# Redesigning a helical minibinder against a lipocalin-like protein

The target is the lipocalin-like domain-containing protein from Flavobacterium.

Target sequence: MKMKKILPFLMLAGVLASCSDDDDNNSNSSDSDLAGTYNLTSVMAPTAVDYNMDEVASQELMDEAICFLDSYITLNDDNTYTSEYNYVLFVSETGCDTEMGEGTWNEEDGQVTTTNMLIEPNLDNTYTINNNELVIMYENYPYPDRDENDEPVYRTGTVILTYTKE

Starting binder sequence: QRRRRRRRRRRRRRKKKMKSSEKLEHNIETLREFMEQVIELAENGEISDQDLIMMLRFLKRYIERIFEMAQ

Computed backbone of the complex, before any changes:
């Protein structure tokens, strides 16, 4: 599946035809309805792993590592956003690391796109809106596991993150 | 029953401690294996440019932390 950014944008000389027929009576949702803080509540790996070595393998990585706690996305009414993503980086001093986000967001077609301007080049992430959740699927994402000697390793696969509005 | 559960727990806990030189060697080997995965995805056209940038940023963080811990 191609990324939206790969397709060229054409700036059409949009003449007129501001037909305002896009709203139902249920168009109460606006940028203000989406604004708020969404806390990371799920990180689903493609396979069950026993990363914390408690003999219970889980696809829910939040059950396997404490790093993910307190991760969030805040969407502001002025179309700015901030985020903090805490994740497993087992080579670090704490075993965890943090990626900060700051930039803009917009909504289109039931999706929220954030543009992280702290990263060069700027990085977009597109979330599906599901009630009070923001859900993103990464098809090729590193996730922690252990090898046959119980040493930490990374695998690559489909990982789904769910952020839930507080 | 109790004895079997204690042996499994002790085995896993003994395994968690690794000498500094062995830990560095493992981390470098894991880096190499992960880089091979990223290269394969890129060669096969299985990763978008944006996902590749994210993976490269992850690798960069990994390398930086290896050097910090090796000091």
């Amino acid at each position: 599946m191609k990324m939206k950014k790969i397709l060229p944008f054409l700036m059409l000389a949009g003449v007129l035809a501001s037909c305002s027929d896009d709203d139902d009576n249920n168009s109460n949702s606006s940028d203000s309805d989406l604004a708020g803080t969404y806390n990371l509540t799920s990180v689903m790996a493609p396979t069950a792993v026993d990363y914390n070595m408690d003999e219970v393998a889980s696809q829910e990585l939040m059950d396997e590592a404490i790093c993910f706690l307190d991760s969030y996305i805040t969407l502001n009414d002025d179309n700015t956003y901030t985020s903090e993503y805490n994740y497993v980086l087992f080579v670090s001093e704490t075993g965890c690391d943090t990626e900060m986000g700051e930039g803009t967001w917009n909504e289109e077609d039931g999706q929220v796109t954030t543009t992280n301007m702290l990263i060069e080049p700027n990085l977009d992430n597109t979330y599906t809106i599901n009630n009070n959740e923001l859900v993103i699927m990464y098809e090729n994402y590193p996730y922690p596991d252990r090898d046959e000697n119980d040493e930490p390793v990374y695998r690559t696969g489909t990982v789904i993150l769910t952020y839930t509005k507080e | 029953q109790r004895r079997r559960r204690r042996r499994r727990r002790r085995r896993r806990r003994r395994k968690k401690k690794m000498k500094s030189s062995e830990k560095l060697e493992h981390n470098i080997e894991t880096l190499r294996e992960f880089m091979e995965q990223v290269i394969e995805l890129a060669e096969n056209g299985e990763i978008s440019d944006q996902d590749l940038i994210m993976m490269l940023r992850f690798l960069k963080r990994y390398i930086e932390r290896i050097f910090e811990m090796a000091q």

Nothing here was tested in the laboratory: the structures and every effect on binding come from a model's predictions.

## Helix 2 beside Leu123, Tyr138 and Asn140

The first variant combines D51E and M54I, both on the binder's helix 2. Placed in the starting design, the pair is predicted to shift binding favorably, and it becomes the new baseline. Asp51 hardly meets the target's Asn140, whereas Glu51 hydrogen-bonds to the backbone of Glu139 and Asn140 and to the Asn140 side chain. The longer acid probably reaches what the shorter one cannot. Ile54 keeps Met54's contacts with the target's Leu123, Tyr138 and Tyr141, so the contacts point to Glu51, though the two substitutions are not separated.

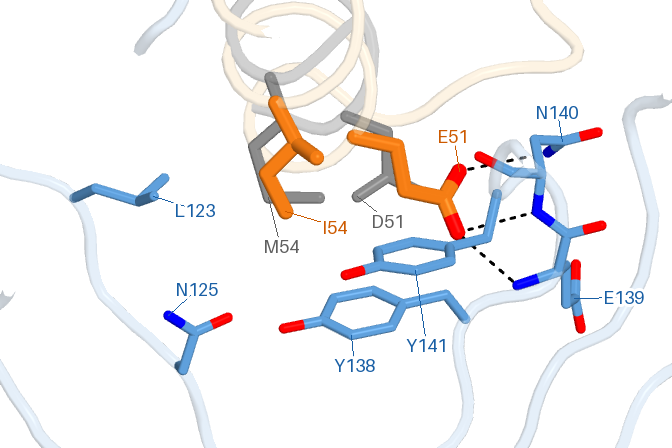
D51E and M54I beside the target's Leu123, Tyr138, Glu139, Asn140 and Tyr141, with the old side chains in gray, the new ones in orange and the target's residues in blue. Here and below, any dashes link polar atoms that lie close in one sampled model; a bond that most other predictions lack is treated as absent in the text.

The next variant carries R8P, in the arginine-rich start of helix 1, and I54A. With both in place, the overall complex is predicted to be more loosely bound, and the baseline stands. Residue 8 has no steady target contact before or after. Ala54 loses all of Ile54's contacts with Leu123, Tyr138 and Tyr141, probably because its side chain is too short. The binder also shifts on the target, and Thr30 loses its contact with Phe90. The small alanine is a likely contributor, but the proline cannot be ruled out.

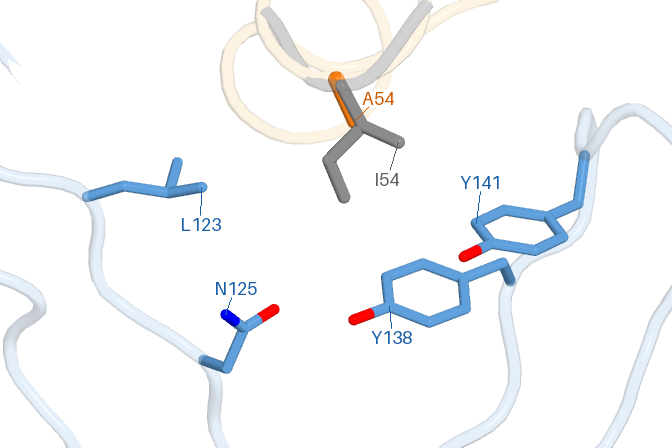
I54A, with the target's Leu123, Asn125, Tyr138 and Tyr141.

## The arginine-rich tail and Arg61

Consider R8K alone, near the start of helix 1, which is predicted to leave binding about where it was. The baseline is unchanged. Neither Arg8 nor Lys8 holds a steady contact with the target, and both are positively charged, so there is little here for the substitution to alter.

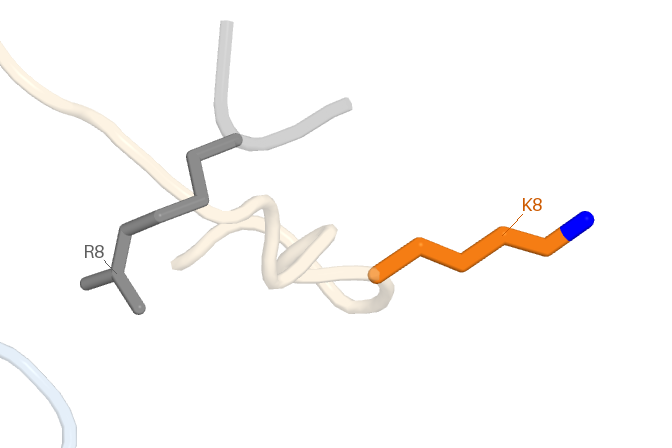
R8K, with the old binder laid onto the new pose and no target residue close enough to be drawn.

Four substitutions come together next: R2K in the tail, I47M in the loop between the helices, and I53T and R61A on helix 2. In the binder, they are predicted to leave binding to the target about as it is, so the baseline stays. Met47 still touches the target's Asn140, and Thr53 still touches Leu123. The striking loss is at Arg61, whose salt bridges to the target's Asp97 and Glu99 and hydrogen bond to the Thr98 backbone all vanish with alanine. Those polar contacts may add little net binding, though a compensating gain from another substitution is possible.

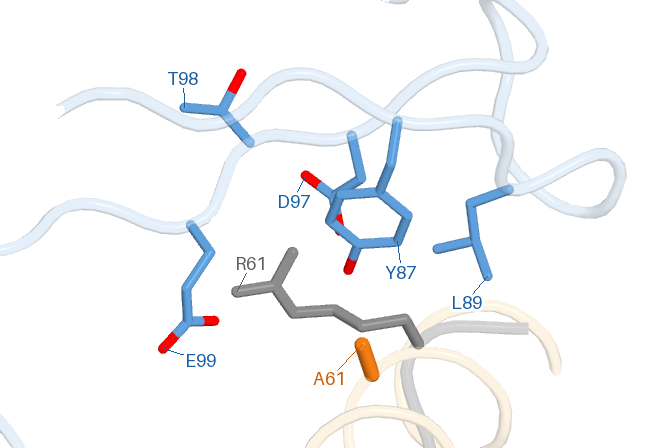
R61A, with the target's Tyr87, Leu89, Asp97, Thr98 and Glu99.

R11Y, in the same tail, against the target: about no effect predicted, and the baseline is kept. Arg11 forms a salt bridge with the target's Asp150. Tyr11 gives up that charge pairing but lies against the target's Met53, Asp150, Glu151 and Pro152. Nearby arginines find new partners, Arg7 with Asp50 and Arg14 with Glu151, while His26 loses its hydrogen bond to the Pro152 backbone. The gains and losses plausibly offset one another.

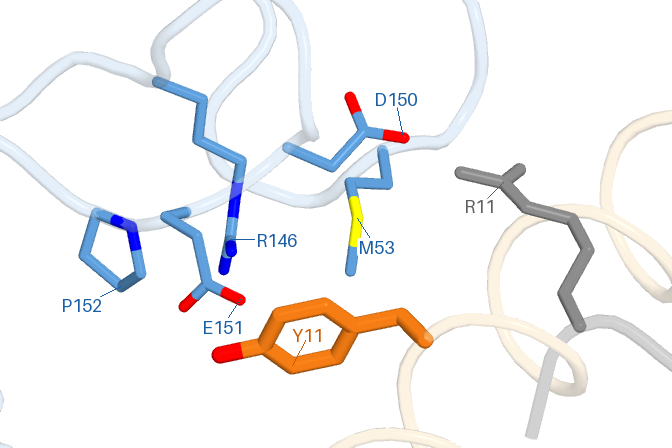
R11Y, with the old binder laid onto the new pose, near the target's Met53, Arg146, Asp150, Glu151 and Pro152.

## Where both helices approach the connecting loop

This variant joins Q37N and L41T on helix 1 with D49Y and I53M on helix 2. Placed in the baseline, the set is predicted to shift binding unfavorably, and it is not carried forward. Gln37 hydrogen-bonds to the target's Thr156; the shorter Asn37 hardly reaches it. Thr41 and Met53 keep their predecessors' contacts with Asn140 and Leu123, and Tyr49 only grazes Pro121. Elsewhere, Phe34 loses Tyr154, Glu51 loses its hydrogen bond to the Asn140 backbone, and Ile54 loses Leu123. The losses are scattered, so no single substitution can be blamed.

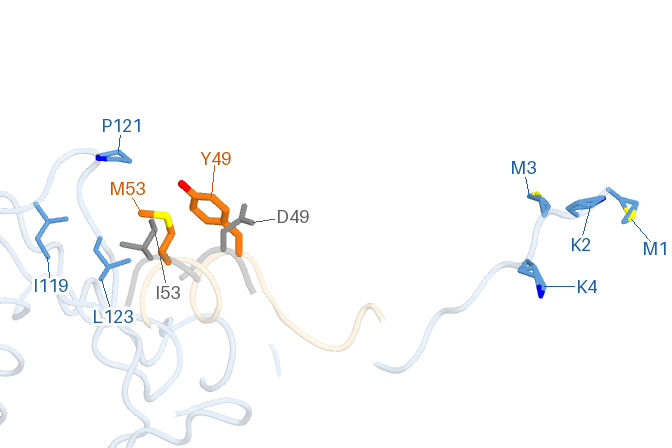
D49Y and I53M, with the target's Ile119, Pro121, Leu123 and its first four residues.

## The face toward Leu89, Val91 and Asp97

With R65G, near the end of helix 2, the overall complex is predicted to be about as tightly bound as before, and the baseline stays. Arg65 lies against the target's Leu89, Val91 and Ser92 and pairs with Asp97. Gly65, with no side chain to offer, retains only a slight touch on Val91. Thr30 also loses Phe90, and Phe58 loses Leu89, while Met69 moves onto Val91. Since so much contact goes at so little predicted cost, Arg65 appears to contribute modestly.

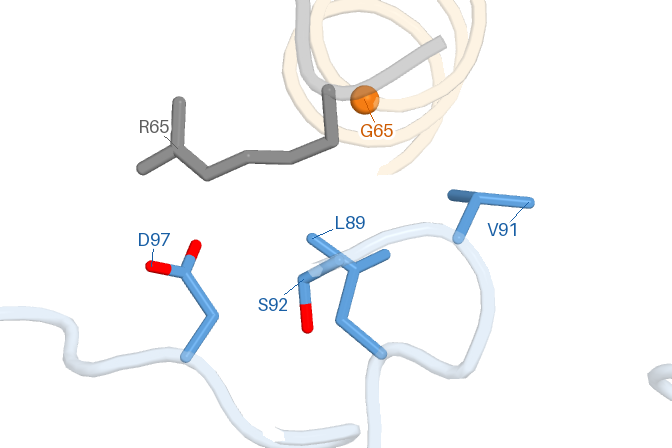
R65G, with the target's Leu89, Val91, Ser92 and Asp97.

Consider R57Q, F58H, Y62W and R65D, four substitutions along helix 2, which together are predicted to worsen binding greatly. The baseline is retained. Gln57 loses the salt bridge to the target's Glu99, and Asp65 loses the one to Asp97. His58 no longer touches Leu89 or Tyr154, and Trp62 gives up Phe90. The binder shifts, and Gln50 loses its hydrogen bond to the Asp124 backbone. Placing a negative charge at 65, near the acidic Asp97, probably hurts, but the damage is shared among four changes.

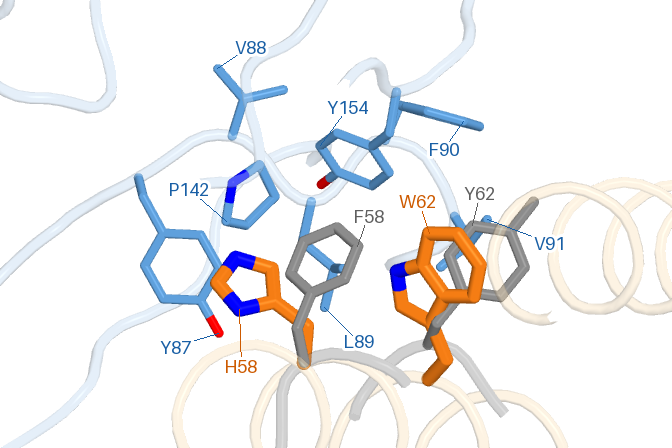
F58H and Y62W, with the target's Tyr87, Val88, Leu89, Phe90, Val91, Pro142 and Tyr154.

The next variant has H26Y and L41N on helix 1, E46R in the loop and R57A on helix 2. In the binder, these are predicted to leave binding about as it is, and the baseline does not change. Tyr26 keeps His26's contact with the target's Glu151 and its hydrogen bond to the Pro152 backbone. Asn41 trades Leu41's packing against Asn140 for a hydrogen bond. Residue 46 bonds to Asn140 through its own backbone, which probably explains why Arg46 retains that bond. Ala57 loses the salt bridge to Glu99, with no clear predicted penalty for the set.

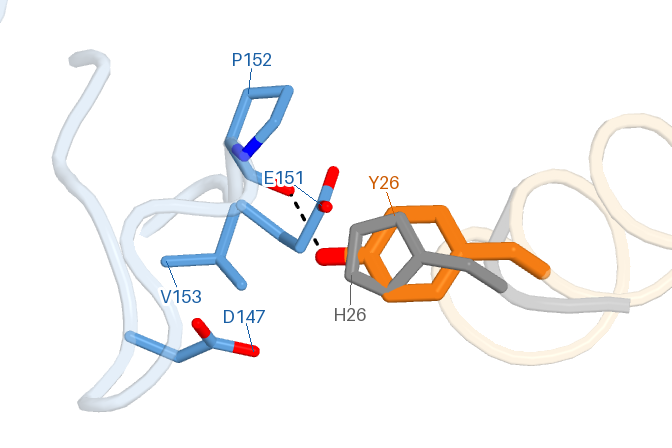
H26Y, with the target's Asp147, Glu151, Pro152 and Val153.

R7Y and T30L on helix 1, with I53L and R65L on helix 2, against the target: unfavorable, by prediction. The baseline holds. Tyr7 loses Arg7's salt bridge to the target's Glu55. Leu30 still meets Phe90, while Leu53 only grazes Leu123. Leu65 keeps the contacts with Leu89, Val91 and Ser92 but cannot pair with Asp97. Arg61, itself unchanged, loses its salt bridge to Glu99 and its bond to the Thr98 backbone. Lost charge pairing is a reasonable partial explanation, but the four substitutions cannot be told apart.

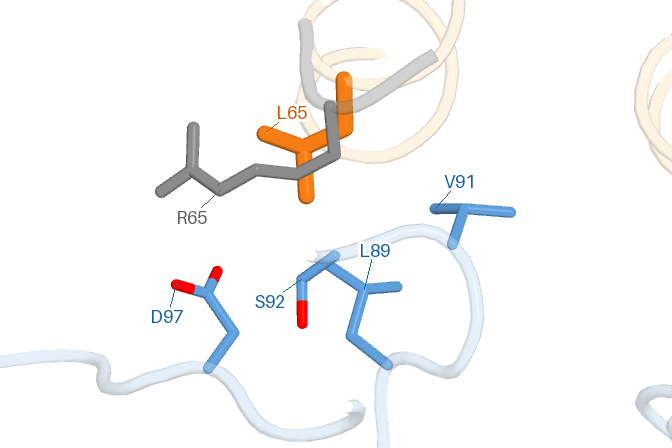
R65L, with the target's Leu89, Val91, Ser92 and Asp97.

## The center, around Pro142 and Tyr154

Q37H on helix 1 and F58I on helix 2 form the next variant. Placed in the baseline, they are predicted to shift binding unfavorably, and the baseline stays. His37 keeps the hydrogen bond to the target's Thr156 and adds packing there. Phe58 touches Tyr87, Leu89, Pro142 and Tyr154; Ile58 keeps only Tyr87 and Pro142. The smaller side chain probably fills this central spot less well, which makes position 58 the likelier source of the loss, without proving it.

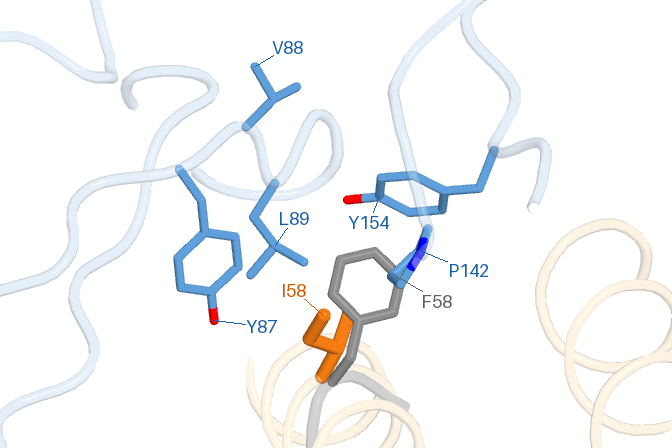
F58I, with the target's Tyr87, Val88, Leu89, Pro142 and Tyr154.

Another variant combines R8K and N27H on helix 1 with M55N and F58L on helix 2. With these, the overall complex is predicted to be more tightly bound, and the variant becomes the baseline. His27 adds the target's Phe90 to Asn27's contact with Val91. Asn55 gives up much of Met55's packing but hydrogen-bonds to the Asn140 backbone. Leu58 loses Leu89 yet keeps Tyr87, Pro142 and Tyr154. Gln37 now hydrogen-bonds to the Tyr154 backbone. New polar contacts may outweigh the lost packing; R8K made little predicted difference alone, but the other three are not separated.

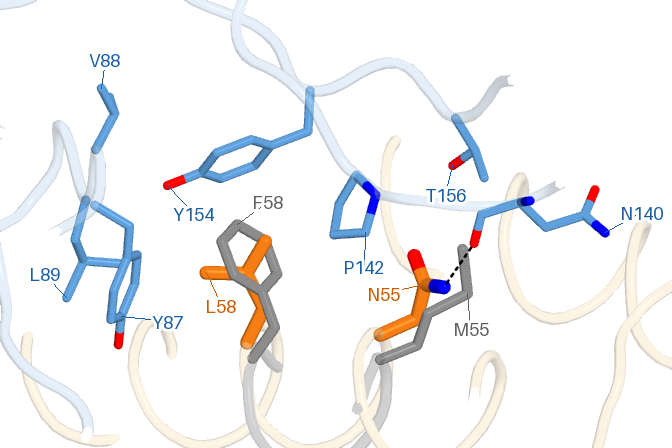
F58L and M55N, with the target's Tyr87, Val88, Leu89, Asn140, Pro142, Tyr154 and Thr156.

Consider R5K in the tail, I47Y in the loop, and R57P and Y62M on helix 2, which together are predicted to worsen binding severely. The baseline is kept. In that baseline, Arg5 touches the target's Glu55, Ile47 touches Asn140, Arg57 pairs with Glu99, and Tyr62 lies against Leu89, Phe90, Val91 and Tyr154. The model cannot place the new variant reliably, so there are no new contacts to compare. Proline disrupts helices, and Pro57 sits inside one, so it is a plausible culprit among the four.

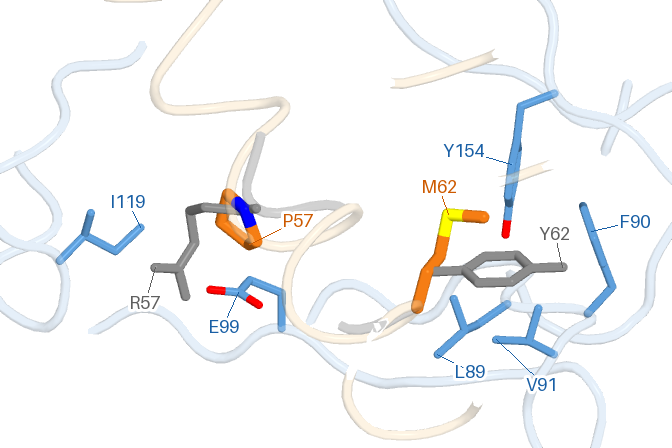
Y62M and R57P, with the target's Leu89, Phe90, Val91, Glu99, Ile119 and Tyr154.

## The loop and the start of helix 2

A single change in the loop, I47L in the binder, is predicted to strengthen binding to the target, and it is carried forward as the new baseline. Ile47 and Leu47 both pack against the target's Asn140. The only other listed change is a loss: Glu51 no longer hydrogen-bonds to the Asn140 side chain, though it keeps its bonds to the backbone. The contacts do not explain the gain. Leucine and isoleucine differ only in shape, so a subtly better fit is possible.

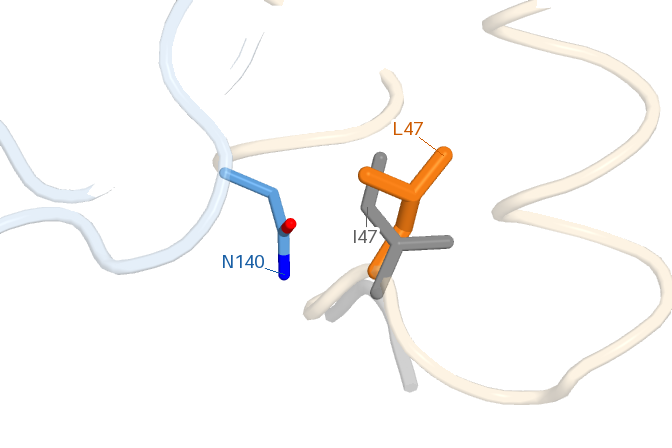
I47L, with the target's Asn140.

Q50R, E51P, I54L and I66Q, all on helix 2, against the target: strongly unfavorable, by prediction. The baseline remains. Arg50 keeps the hydrogen bond to the target's Asp124 backbone and gains one to Asn125, and Gln66 packs on Val91. Pro51, however, loses Glu51's bonds to the backbone of Glu139 and Asn140, and Leu54 loses Pro142. The binder shifts, and Gln37 loses the Tyr154 backbone. Proline has no acid group to replace Glu51's, a likely part of the problem, though the other substitutions may share in it.

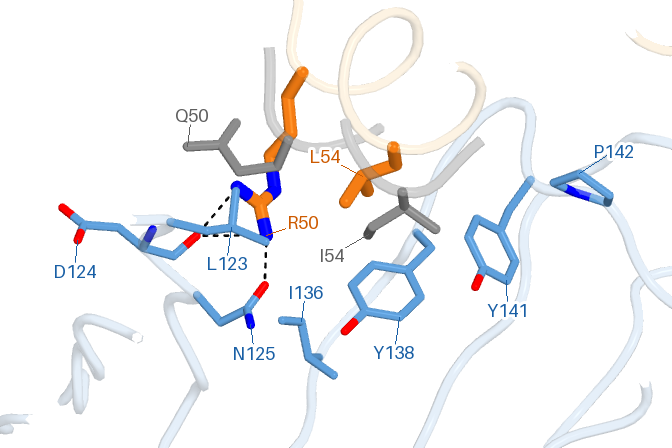
Q50R and I54L, with the target's Leu123, Asp124, Asn125, Ile136, Tyr138, Tyr141 and Pro142.

## The charged side of helix 2 and its aromatic neighbor

R61M, when placed alone in the baseline, is predicted to leave binding about where it was, and the baseline stays. Arg61 pairs with the target's Asp97 and Glu99 and hydrogen-bonds to the Thr98 backbone. Met61 does neither and only brushes Tyr87, Leu89 and Asp97. Ile53 gains Pro121, while Gln50 loses the Asp124 backbone. As with alanine here, losing the charge carries no clear predicted cost, perhaps because those polar contacts add little overall.

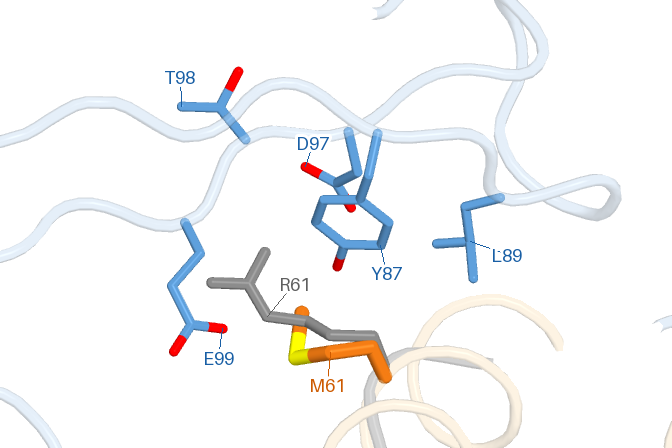
R61M, with the target's Tyr87, Leu89, Asp97, Thr98 and Glu99.

With R57E, also on helix 2, the overall complex is predicted to be about as tightly bound as before. The baseline is unchanged. Arg57 pairs with the target's Glu99 and packs on Ile119. Glu57 keeps Ile119 but puts a second negative charge close to Glu99. Repulsion would be expected to hurt, yet no clear penalty is predicted, and the contacts do not say why.

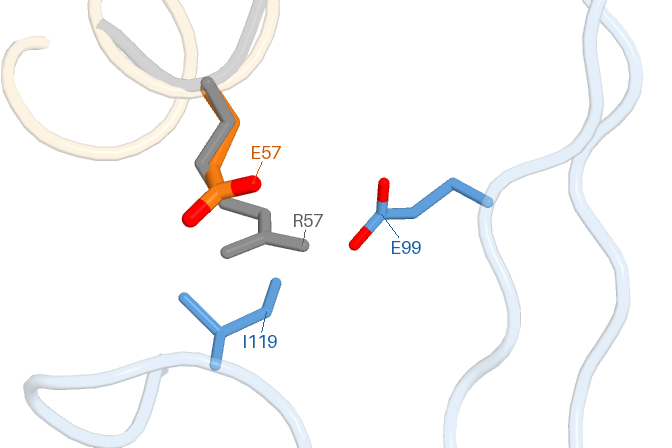
R57E, with the target's Glu99 and Ile119.

Consider E51S and R65P, at opposite ends of helix 2, which as a pair are predicted to worsen binding. The baseline is kept. Ser51 holds the hydrogen bond to the target's Glu139 backbone but loses the one to Asn140, as well as the packing on Tyr138 and Asn140. Pro65 still touches Val91 but loses Ser92 and the salt bridge to Asp97. Serine is probably too short to do all that glutamate does, but the proline may contribute equally.

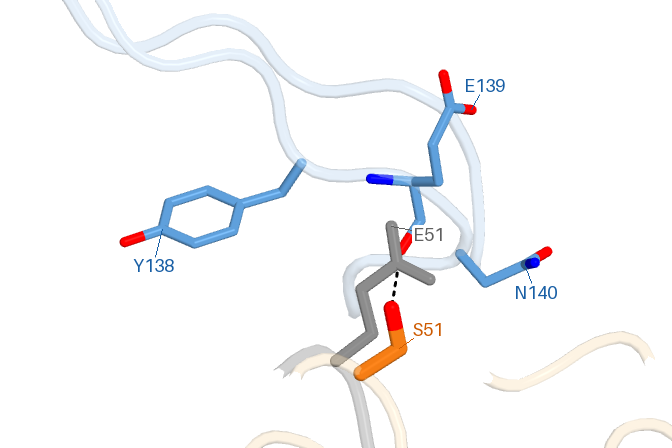
E51S, with the target's Tyr138, Glu139 and Asn140.

F34Y on helix 1 and Y62R on helix 2 face the same part of the target. Together in the binder, they are predicted to weaken binding, and the baseline stands. Tyr34 keeps Phe34's contacts with the target's Pro142 and Tyr154. Arg62 keeps Val91 and Tyr154 but loses Leu89 and Phe90, and Leu58 loses Tyr87. A charged side chain probably suits this greasy, aromatic patch less well than tyrosine, so Y62R looks the likelier cause, though it is not isolated.

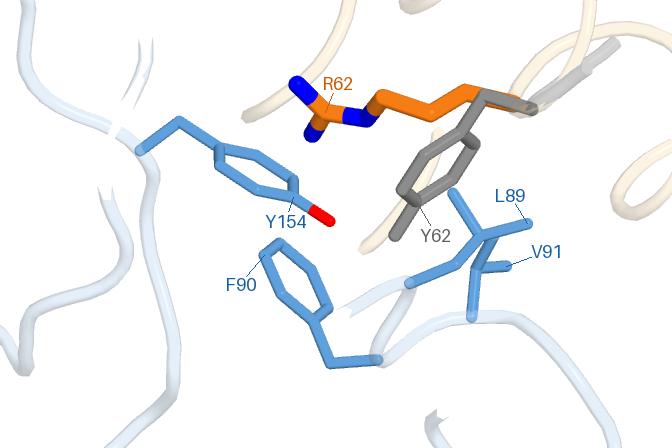
Y62R, with the target's Leu89, Phe90, Val91 and Tyr154.

The best design overall is therefore the I47L variant. It differs from the start by R8K, N27H, I47L, D51E, M54I, M55N and F58L, and is predicted to bind far better.

Final binder sequence: QRRRRRRKRRRRRRKKKMKSSEKLEHHIETLREFMEQVIELAENGELSDQELIINLRLLKRYIERIFEMAQ

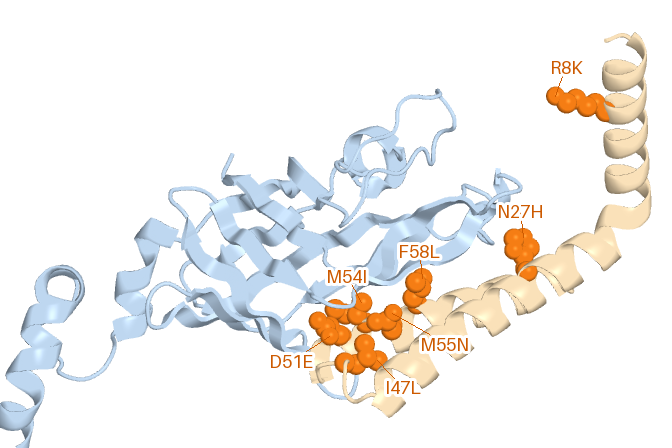
The whole final complex, with the target in pale blue, the binder in pale orange and the side chains that differ from the start as orange spheres.

## What this target wants from a binder

The predictions favor a hydrophobic center flanked by well-placed polar groups. At 58, leucine belongs to a favorable set and keeps the target's Pro142 and Tyr154; isoleucine and histidine, which lose Tyr154, appear only in unfavorable ones. At 62, tyrosine covers Leu89, Phe90, Val91 and Tyr154, and every variant replacing it is predicted to do worse, though never as a single change. Position 54 favors a side chain large enough to reach Tyr138 and Tyr141, such as isoleucine; alanine appears too small.

Around Asn140, the predictions favor glutamate at 51, long enough to hydrogen-bond to the neighboring backbone, and asparagine at 55, though both gains come from combined changes. Leucine at 47 has the clearest support, because it was tried alone. Glutamine at 37 also seems worth keeping, since both variants that replace it do worse, again in company.

The arginines facing Asp97 and Glu99 look more replaceable than their salt bridges suggest. R57E, R61M and R65G each leave predicted binding about the same alone. That is not a license for anything at these positions: aspartate, leucine and proline at 65 all occur in unfavorable variants. The tail is tolerant too, at least of R8K and R11Y.

Above all, the predictions advise against proline within the helices: at 8, 51, 57 and 65, it appears only in variants predicted to do worse, though always alongside other changes. They also favor testing substitutions singly, because a lost contact does not reliably mean lost binding.